Side-chain choices for a minibinder against 7,8-dihydroneopterin aldolase

The target is 7,8-dihydroneopterin aldolase from Chloroflexota, or possibly one domain of it: MPIDLIKLEGMVFYGYHGVNEEEKLKGQKFVVDIDLFCDLSLAGKSDDLSDTINYSTVYRIAKEILEGESYNLLEALAEKIANSILSNWPRITVKIKISKPDVPIKGSFLSNAAIEITRKL

The starting design is a 71-residue minibinder: SINIKNMSPSEQYRAARQVFIEAVEAEGKKIEDYLKDPKKFNKSVKKVIKLLKKKGISKITLEDILEAINQ

Backbone model:
């Protein structure tokens, strides 16, 4: 796995994901963090966008999935994002974290509930 | 009125989801019964997307929406 990476951190989306009826009907915020492991040295020398991954495209992939069809599990959302990213850049490793910052566990001092996956082809 | 064809896929989903919910509630049915299975729910919303693309919002009747979701 390359040492270099591109990070998209703290992308906030509103979606209707979860097993809870209220989550499915009223929705909530989700925070997505994506790490793209790829060699950045060529782009660093060339200053050419074509030599790196366009993170605006990665943002749009995450947005369309998080703001689209409803899923029960964060794992399913993360898998779908990973598959879409790897379809565009099949030779990288991608790490995806999805958090529920407003997780409905009253009486606890949790800041969020989250899952994190790492995928490569 | 809203031209759904100019929307992104997620925007189309959101517009159609709202139309679907309103139609179910207008029929006096509980939306909770439709939300239990996300695969079935998403499939129904996709049918509403197709209907909205064909007719536009101003031409769609409540009957059209209900017919689409009951298929």
């Amino acid at each position: 796995m390359p040492i270099d990476l591109i990070k998209l951190e703290g992308m906030v989306f509103y979606g209707y994901h979860g097993v809870n009826e209220e989550e499915k009907l009223k929705g909530q915020k989700f925070v997505v963090d994506i790490d793209l492991f790829c060699d950045l040295s060529l782009a660093g020398k060339s200053d050419d966008l074509s030599d790196t991954i366009n993170y605006s495209t990665v943002y749009r992939i995450a947005k369309e999935i998080l703001e689209g069809e409803s899923y029960n599990l964060l794992e399913a959302l993360a898998e779908k994002i990973a598959n879409s990213i790897l379809s565009n850049w099949p030779r990288i490793t991608v790490k995806i974290k999805i958090s529920k910052p407003d997780v409905p566990i009253k009486g606890s001092f949790l800041s969020n509930a989250a899952i994190e996956i790492t995928r490569k082809l | 009125s809203i031209n759904i064809k100019n929307m992104s896929p997620s925007e189309q989903y959101r517009a159609a989801r709202q139309v679907f919910i309103e139609a179910v509630e207008a029929e006096g049915k509980k939306i909770e019964d439709y939300l239990k299975d996300p695969k079935k729910f998403n499939k129904s919303v996709k049918k509403v997307i197709k209907l909205l693309k064909k007719k536009g919002i101003s031409k769609i009747t409540l009957e059209d929406i209900l017919e689409a979701i009951n298929q």

The site has two sides. One comprises target Tyr16 and a helical stretch containing Glu21, Glu22, Lys24, Leu25 and Lys26. The other runs from helical Glu64 and Glu67 into the loop from Gly68 to Asn72. All structures and outcomes here come from computation, not from laboratory measurement.

The starting binder meets this surface with Ser8 in a loop, Ser10, Tyr13, Arg14 and Arg17 on helix 1, Glu32 and Leu35 on helix 2, and Pro38, Asn42 and Lys46 on helix 3. Each variant is made from, and compared with, the best design so far, called the reference. Replacements carry forward only when a variant becomes the reference.

1. P9Y, Y13N and N42H together underperform badly in silico. In the reference, binder Tyr13 lies against target Gly68 and Glu69, binder Asn42 also touches Glu69, and both hydrogen-bond to the target's Ser70 backbone. Binder Pro9 only grazes target Glu64. The variant cannot be placed reliably, so the loss of the tyrosine ring is just one plausible cause.

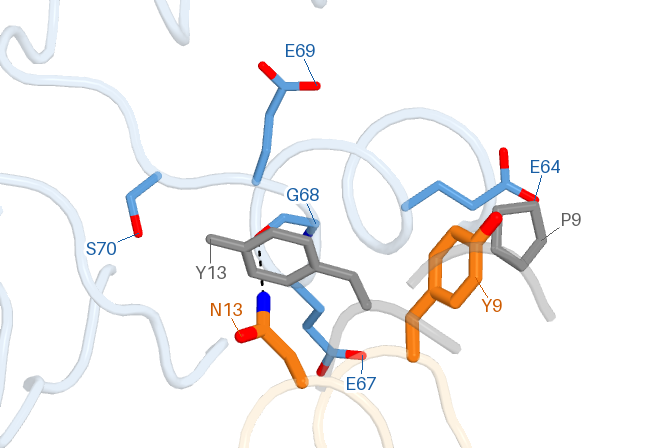
Y13N and P9Y near target Glu64 and Glu67 to Ser70, with old side chains gray, new ones orange and target residues blue. Dashes in these pictures mark polar contacts in a single prediction; a bond that most other predictions lack is treated as absent in the text.

2. R14L with I21V is predicted to be strongly deleterious. Binder Arg14 hydrogen-bonds to the backbone of target Tyr14 and Glu67 and rests against target Tyr16, whereas binder Ile21 has no lasting contact. No dependable binding mode emerges. A leucine side chain cannot donate hydrogen bonds, which makes R14L the likelier culprit.

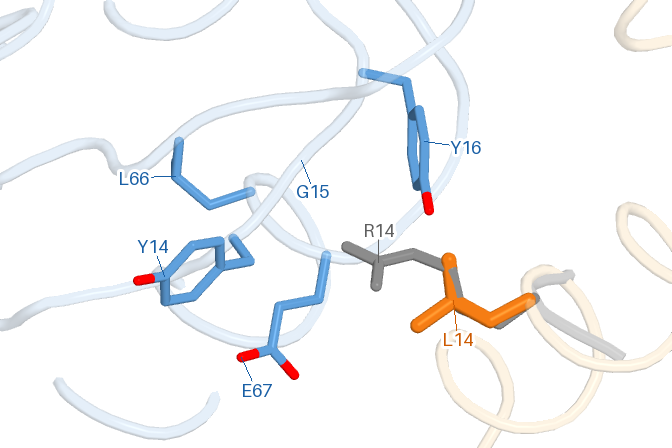
R14L beside target Tyr14, Tyr16 and Glu67.

3. For S8P, Y13I and E32D, the predicted effect is sharply negative. The variant's placement is uncertain, but proline lacks the hydroxyl that binder Ser8 offers target Glu64, and branched isoleucine probably fits over target Gly68 less well than a flat ring. Aspartate also keeps the negative charge that the reference holds near target Glu21.

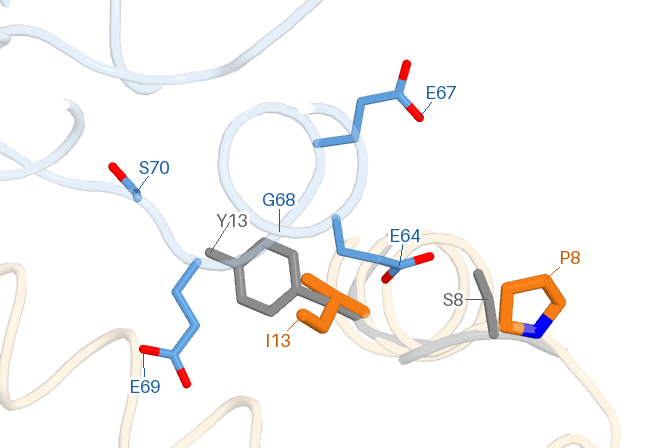
Y13I and S8P overlaid on the reference pose, near target Glu64, Gly68 and Glu69.

4. The variant carrying Y13N, E32S and K46R is expected to be a much weaker binder. Serine removes a charge that faces target Glu21, and arginine could in principle keep binder Lys46's salt bridge to target Glu69. With no trustworthy complex to inspect, suspicion again falls on the missing ring at binder position 13.

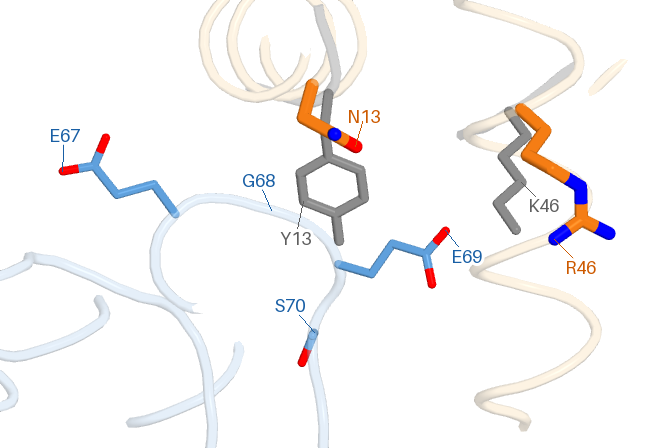
Y13N and K46R superimposed on the reference pose, with target Glu67 to Ser70.

5. Combining R14Q and R17M is predicted to diminish binding greatly. Both binder arginines lean on target Tyr16, and Arg17 also hydrogen-bonds to the backbone of target Lys24 and Leu25. Glutamine can still donate hydrogen bonds while methionine cannot, so R17M may be the costlier replacement, although the new contacts cannot be modelled with confidence.

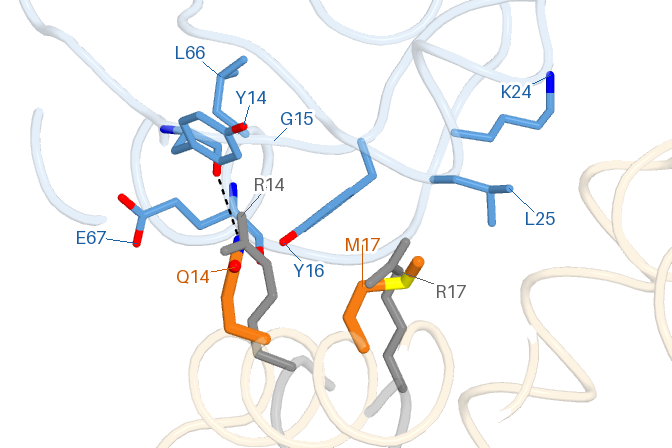
R14Q and R17M among target Tyr16, Lys24, Leu25 and Glu67.

6. With Y13F, E27S and E32L, the variant outperforms the reference in silico. Binder Phe13 still covers target Gly68 and Glu69, so the tyrosine's hydrogen bond to target Ser70 appears dispensable. Binder Leu32 replaces an acid close to target Glu21 and packs against both Glu21 and Leu25, while binder position 27 stays out of contact. Trading charge repulsion for nonpolar packing is a plausible explanation, though no replacement is isolated. All three carry forward in the new reference.

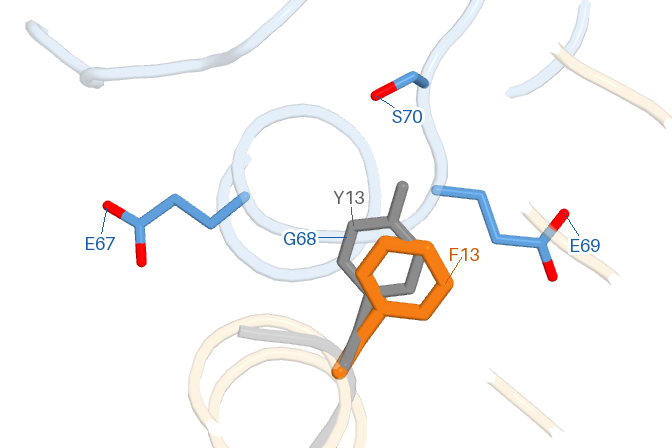
Y13F alongside target Gly68, Glu69 and Ser70.

7. R14E plus K36E has a large negative predicted effect. Binder Arg14 donates hydrogen bonds to the backbone of target Tyr14 and Glu67, whereas binder Lys36 merely brushes target Lys24. The variant finds no convincing position. Glutamate cannot stand in as a donor, and extra negative charge probably suits this acidic site poorly.

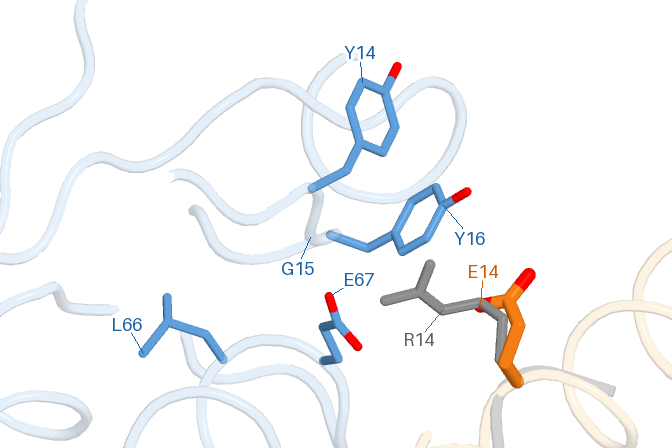
R14E with target Tyr14, Tyr16 and Glu67.

8. F13M and R14I are predicted to be highly deleterious as a pair. Methionine gives up the flat face that binder Phe13 presents to target Gly68 and Glu69, and isoleucine has no polar group to replace binder Arg14's hydrogen bonds. Either could matter, and the modelled complex is too uncertain to separate them.

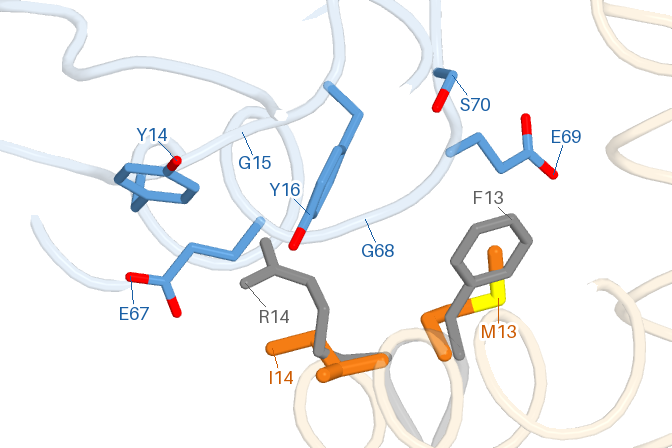
F13M and R14I near target Tyr16 and Glu67 to Ser70.

9. R14Q with P38V is predicted to boost binding. Binder Gln14 stays against target Tyr16 and keeps the hydrogen bond to the Glu67 backbone, while exchanging the one to target Tyr14 for one to Gly68. Binder Val38 retains proline's contact with target Asn72 and also reaches Lys24 and Ser70. Elsewhere, binder Ile31, Leu32 and Leu35 gain contacts with target Leu25, Glu22 and Glu21 respectively, while binder Lys46 loses its packing on target Glu69 but keeps the salt bridge. The credit cannot be divided, and both replacements enter the reference. Glutamine's acceptability here points further to R17M as the problem in variant 5.

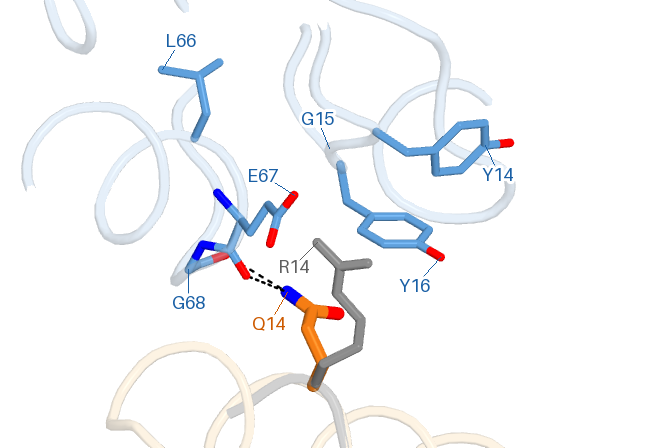
R14Q beside target Tyr14, Tyr16, Glu67 and Gly68.

10. S8H, R17L and K36R give what is expected to be a far weaker binder. In the reference, binder Ser8 bonds to target Glu64 and binder Lys36 now rests on target Glu21. The variant has no well-defined placement, but leucine cannot reproduce binder Arg17's hydrogen bonds to target Lys24 and Leu25, a likely part of the cost.

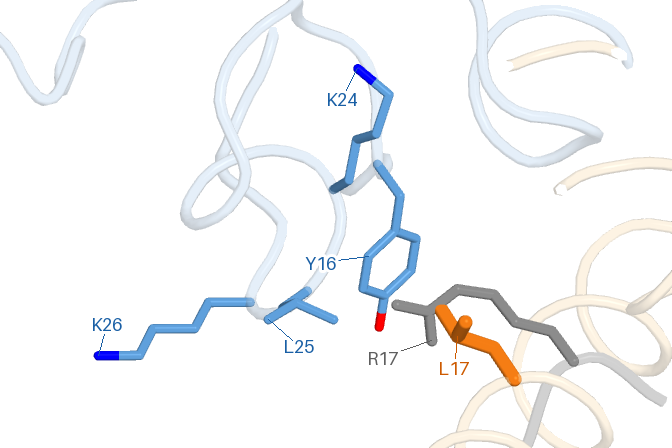
R17L facing target Tyr16, Lys24 and Leu25.

11. The combination of E22D, L32F and L62P underperforms by a wide margin in silico. Binder Phe32 touches target Glu21 and Lys24, where leucine covers Glu21, Glu22 and Leu25. Binder Leu35 loses target Glu21 and Lys24, and binder Arg17 loses its bond to target Leu25, suggesting that the bulkier ring displaces its neighbours. Binder positions 22 and 62 make no steady contact, although proline could destabilize helix 4.

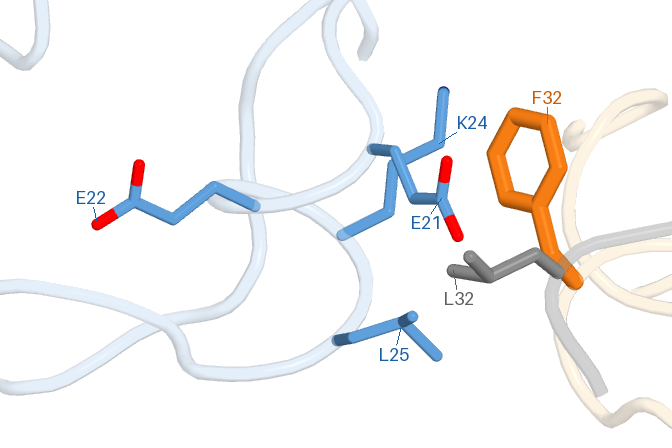
L32F among target Glu21, Glu22, Lys24 and Leu25.

12. N3D and I65V are predicted to be neutral together. Binder position 3 is in a loop and position 65 in helix 4, and neither holds a contact with the target before or after, which fits the lack of a clear effect. The reference stays as it is.

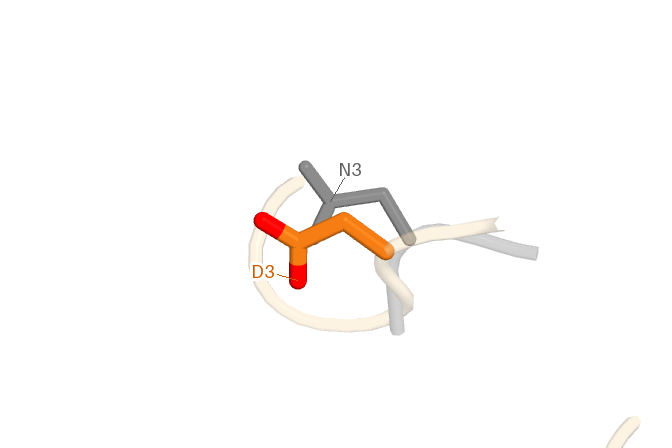
N3D, with no target residue near enough to draw.

13. The predicted effect of F13I with Q14M is strongly negative. Binder Ile13 touches target Gly68 but no longer Glu69. Binder Met14 keeps the contact with target Tyr16 but loses the hydrogen bonds to the Glu67 and Gly68 backbone. Binder Arg17, Leu32 and Leu35 also lose contacts with target Leu25, Glu22 and Glu21 respectively, so a poorer fit on one side seems to loosen the other.

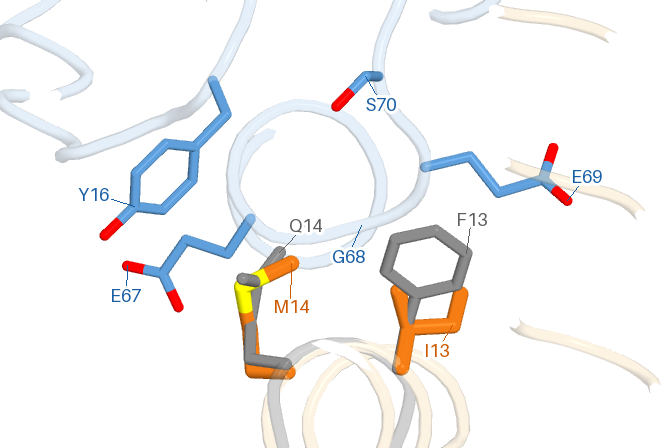
Q14M and F13I with target Tyr16 and Glu67 to Ser70.

14. F13N, R17T and K36N are predicted to diminish binding severely. Binder Asn13 hydrogen-bonds to the backbone of target Glu67 and Gly68 but leaves Glu69. Binder Thr17 touches target Tyr16 without reaching Lys24 or Leu25, and binder Asn36 hardly meets target Glu21. Binder Gln14 shifts from target Tyr16 and Gly68 toward Tyr14 and Glu67, binder Ser8 releases target Glu64, and binder Ile21 picks up target Leu25. The new contacts apparently cannot make up for those lost.

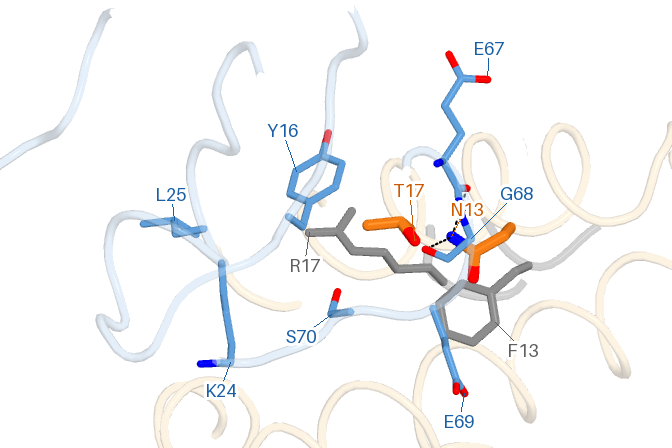
F13N and R17T near target Tyr16, Lys24, Leu25, Glu67 and Gly68.

15. R17W paired with K36A falls far short of the reference in silico. Tryptophan could plausibly lie against target Tyr16, but it lacks the flexible reach and multiple donors that binder Arg17 brings to the target backbone. Alanine also removes most of the side chain resting on target Glu21. These remain inferences, as no reliable arrangement is found.

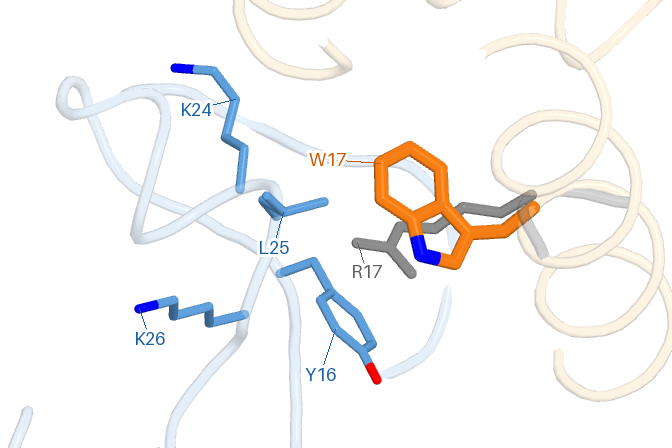
R17W laid onto the reference pose, by target Tyr16, Lys24 and Leu25.

16. A much weaker binder is expected from S8K with N42L. Binder Ser8 and Asn42 use small polar side chains to bond to target Glu64 and the Ser70 backbone respectively. Lysine might complement the glutamate's charge yet be too long, and leucine lacks asparagine's amide. The variant's contacts are unresolved, leaving both possibilities open.

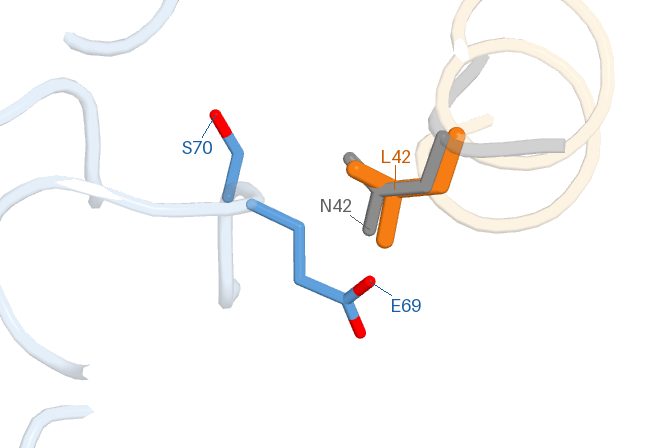
N42L overlaid on the reference pose, next to target Glu69 and Ser70.

17. Q14H, L35F and K36R are jointly predicted to be very deleterious. Histidine may not match binder Gln14's hydrogen-bonding geometry at target Glu67 and Gly68. Phenylalanine may crowd the place where binder Leu35 meets target Glu21, Lys24 and Leu25, and arginine enlarges another neighbour of Glu21. Without a credible complex, the cause cannot be assigned.

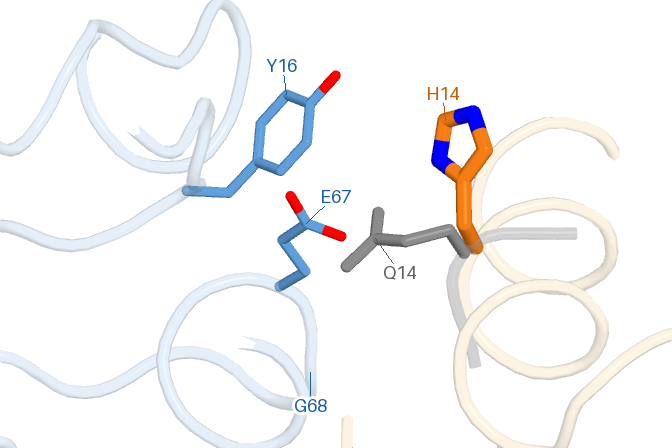
Q14H superimposed on the reference pose, with target Tyr16, Glu67 and Gly68.

18. The variant with S10N, F13R and I31F underperforms heavily in silico. In the reference, binder Ser10 nestles against target Glu64 and Glu67, hydrogen-bonding to Glu64 through both backbone and side chain, and binder Ile31 touches target Leu25. Both become larger, while binder position 13 loses its ring. Any of these could explain why the variant has no settled position.

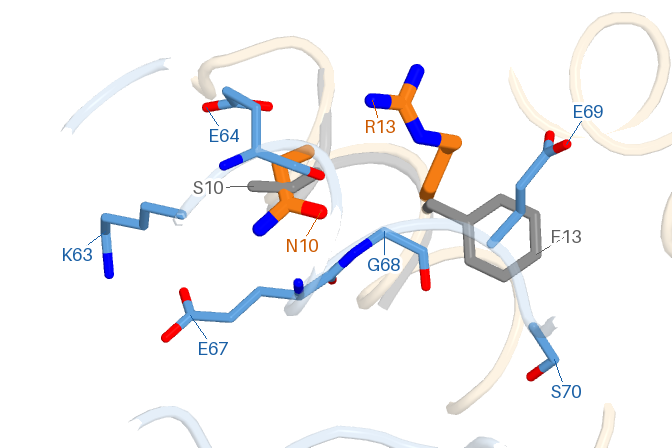
S10N and F13R laid onto the reference pose, near target Glu64 and Glu67 to Ser70.

The best design overall is variant 9, which carries Y13F, R14Q, E27S, E32L and P38V. Its interface is modelled with confidence, and it is predicted to bind far better than the starting design.

Its sequence is: SINIKNMSPSEQFQAARQVFIEAVEASGKKILDYLKDVKKFNKSVKKVIKLLKKKGISKITLEDILEAINQ

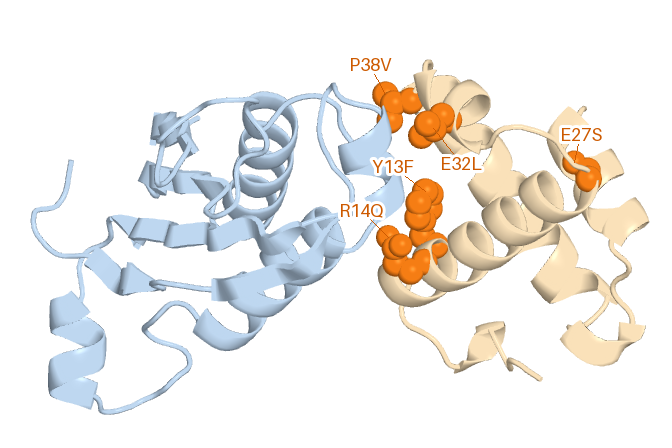
The final complex, with the target pale blue, the binder pale orange and side chains that differ from the start as orange spheres.

On helix 1 of the binder, the predictions favor an aromatic ring at position 13 over target Gly68 and Glu69, with phenylalanine sufficient. Beside target Tyr16, they favor long, flexible hydrogen-bond donors that reach the target backbone: glutamine or arginine at binder position 14 for target Glu67, and arginine at binder position 17 for target Lys24 and Leu25.

Around that centre, they favor medium-sized aliphatic side chains, with binder Ile31, Leu32 and Leu35 against the target's Glu21 to Leu25 stretch and binder Val38 between target Lys24, Ser70 and Asn72. The best design also keeps binder Ser8 and Ser10 at target Glu64, binder Asn42 at target Ser70, and binder Lys46 paired with target Glu69.

The predictions argue against a nonaromatic residue at binder position 13, a nonpolar or acidic residue or histidine at 14, replacing Arg17, an acid or bulky ring at 32, and swapping out the small polar residues at 8, 10 and 42. Because every variant combines replacements, these preferences are inferred, with the most repeated support at positions 13, 14 and 17.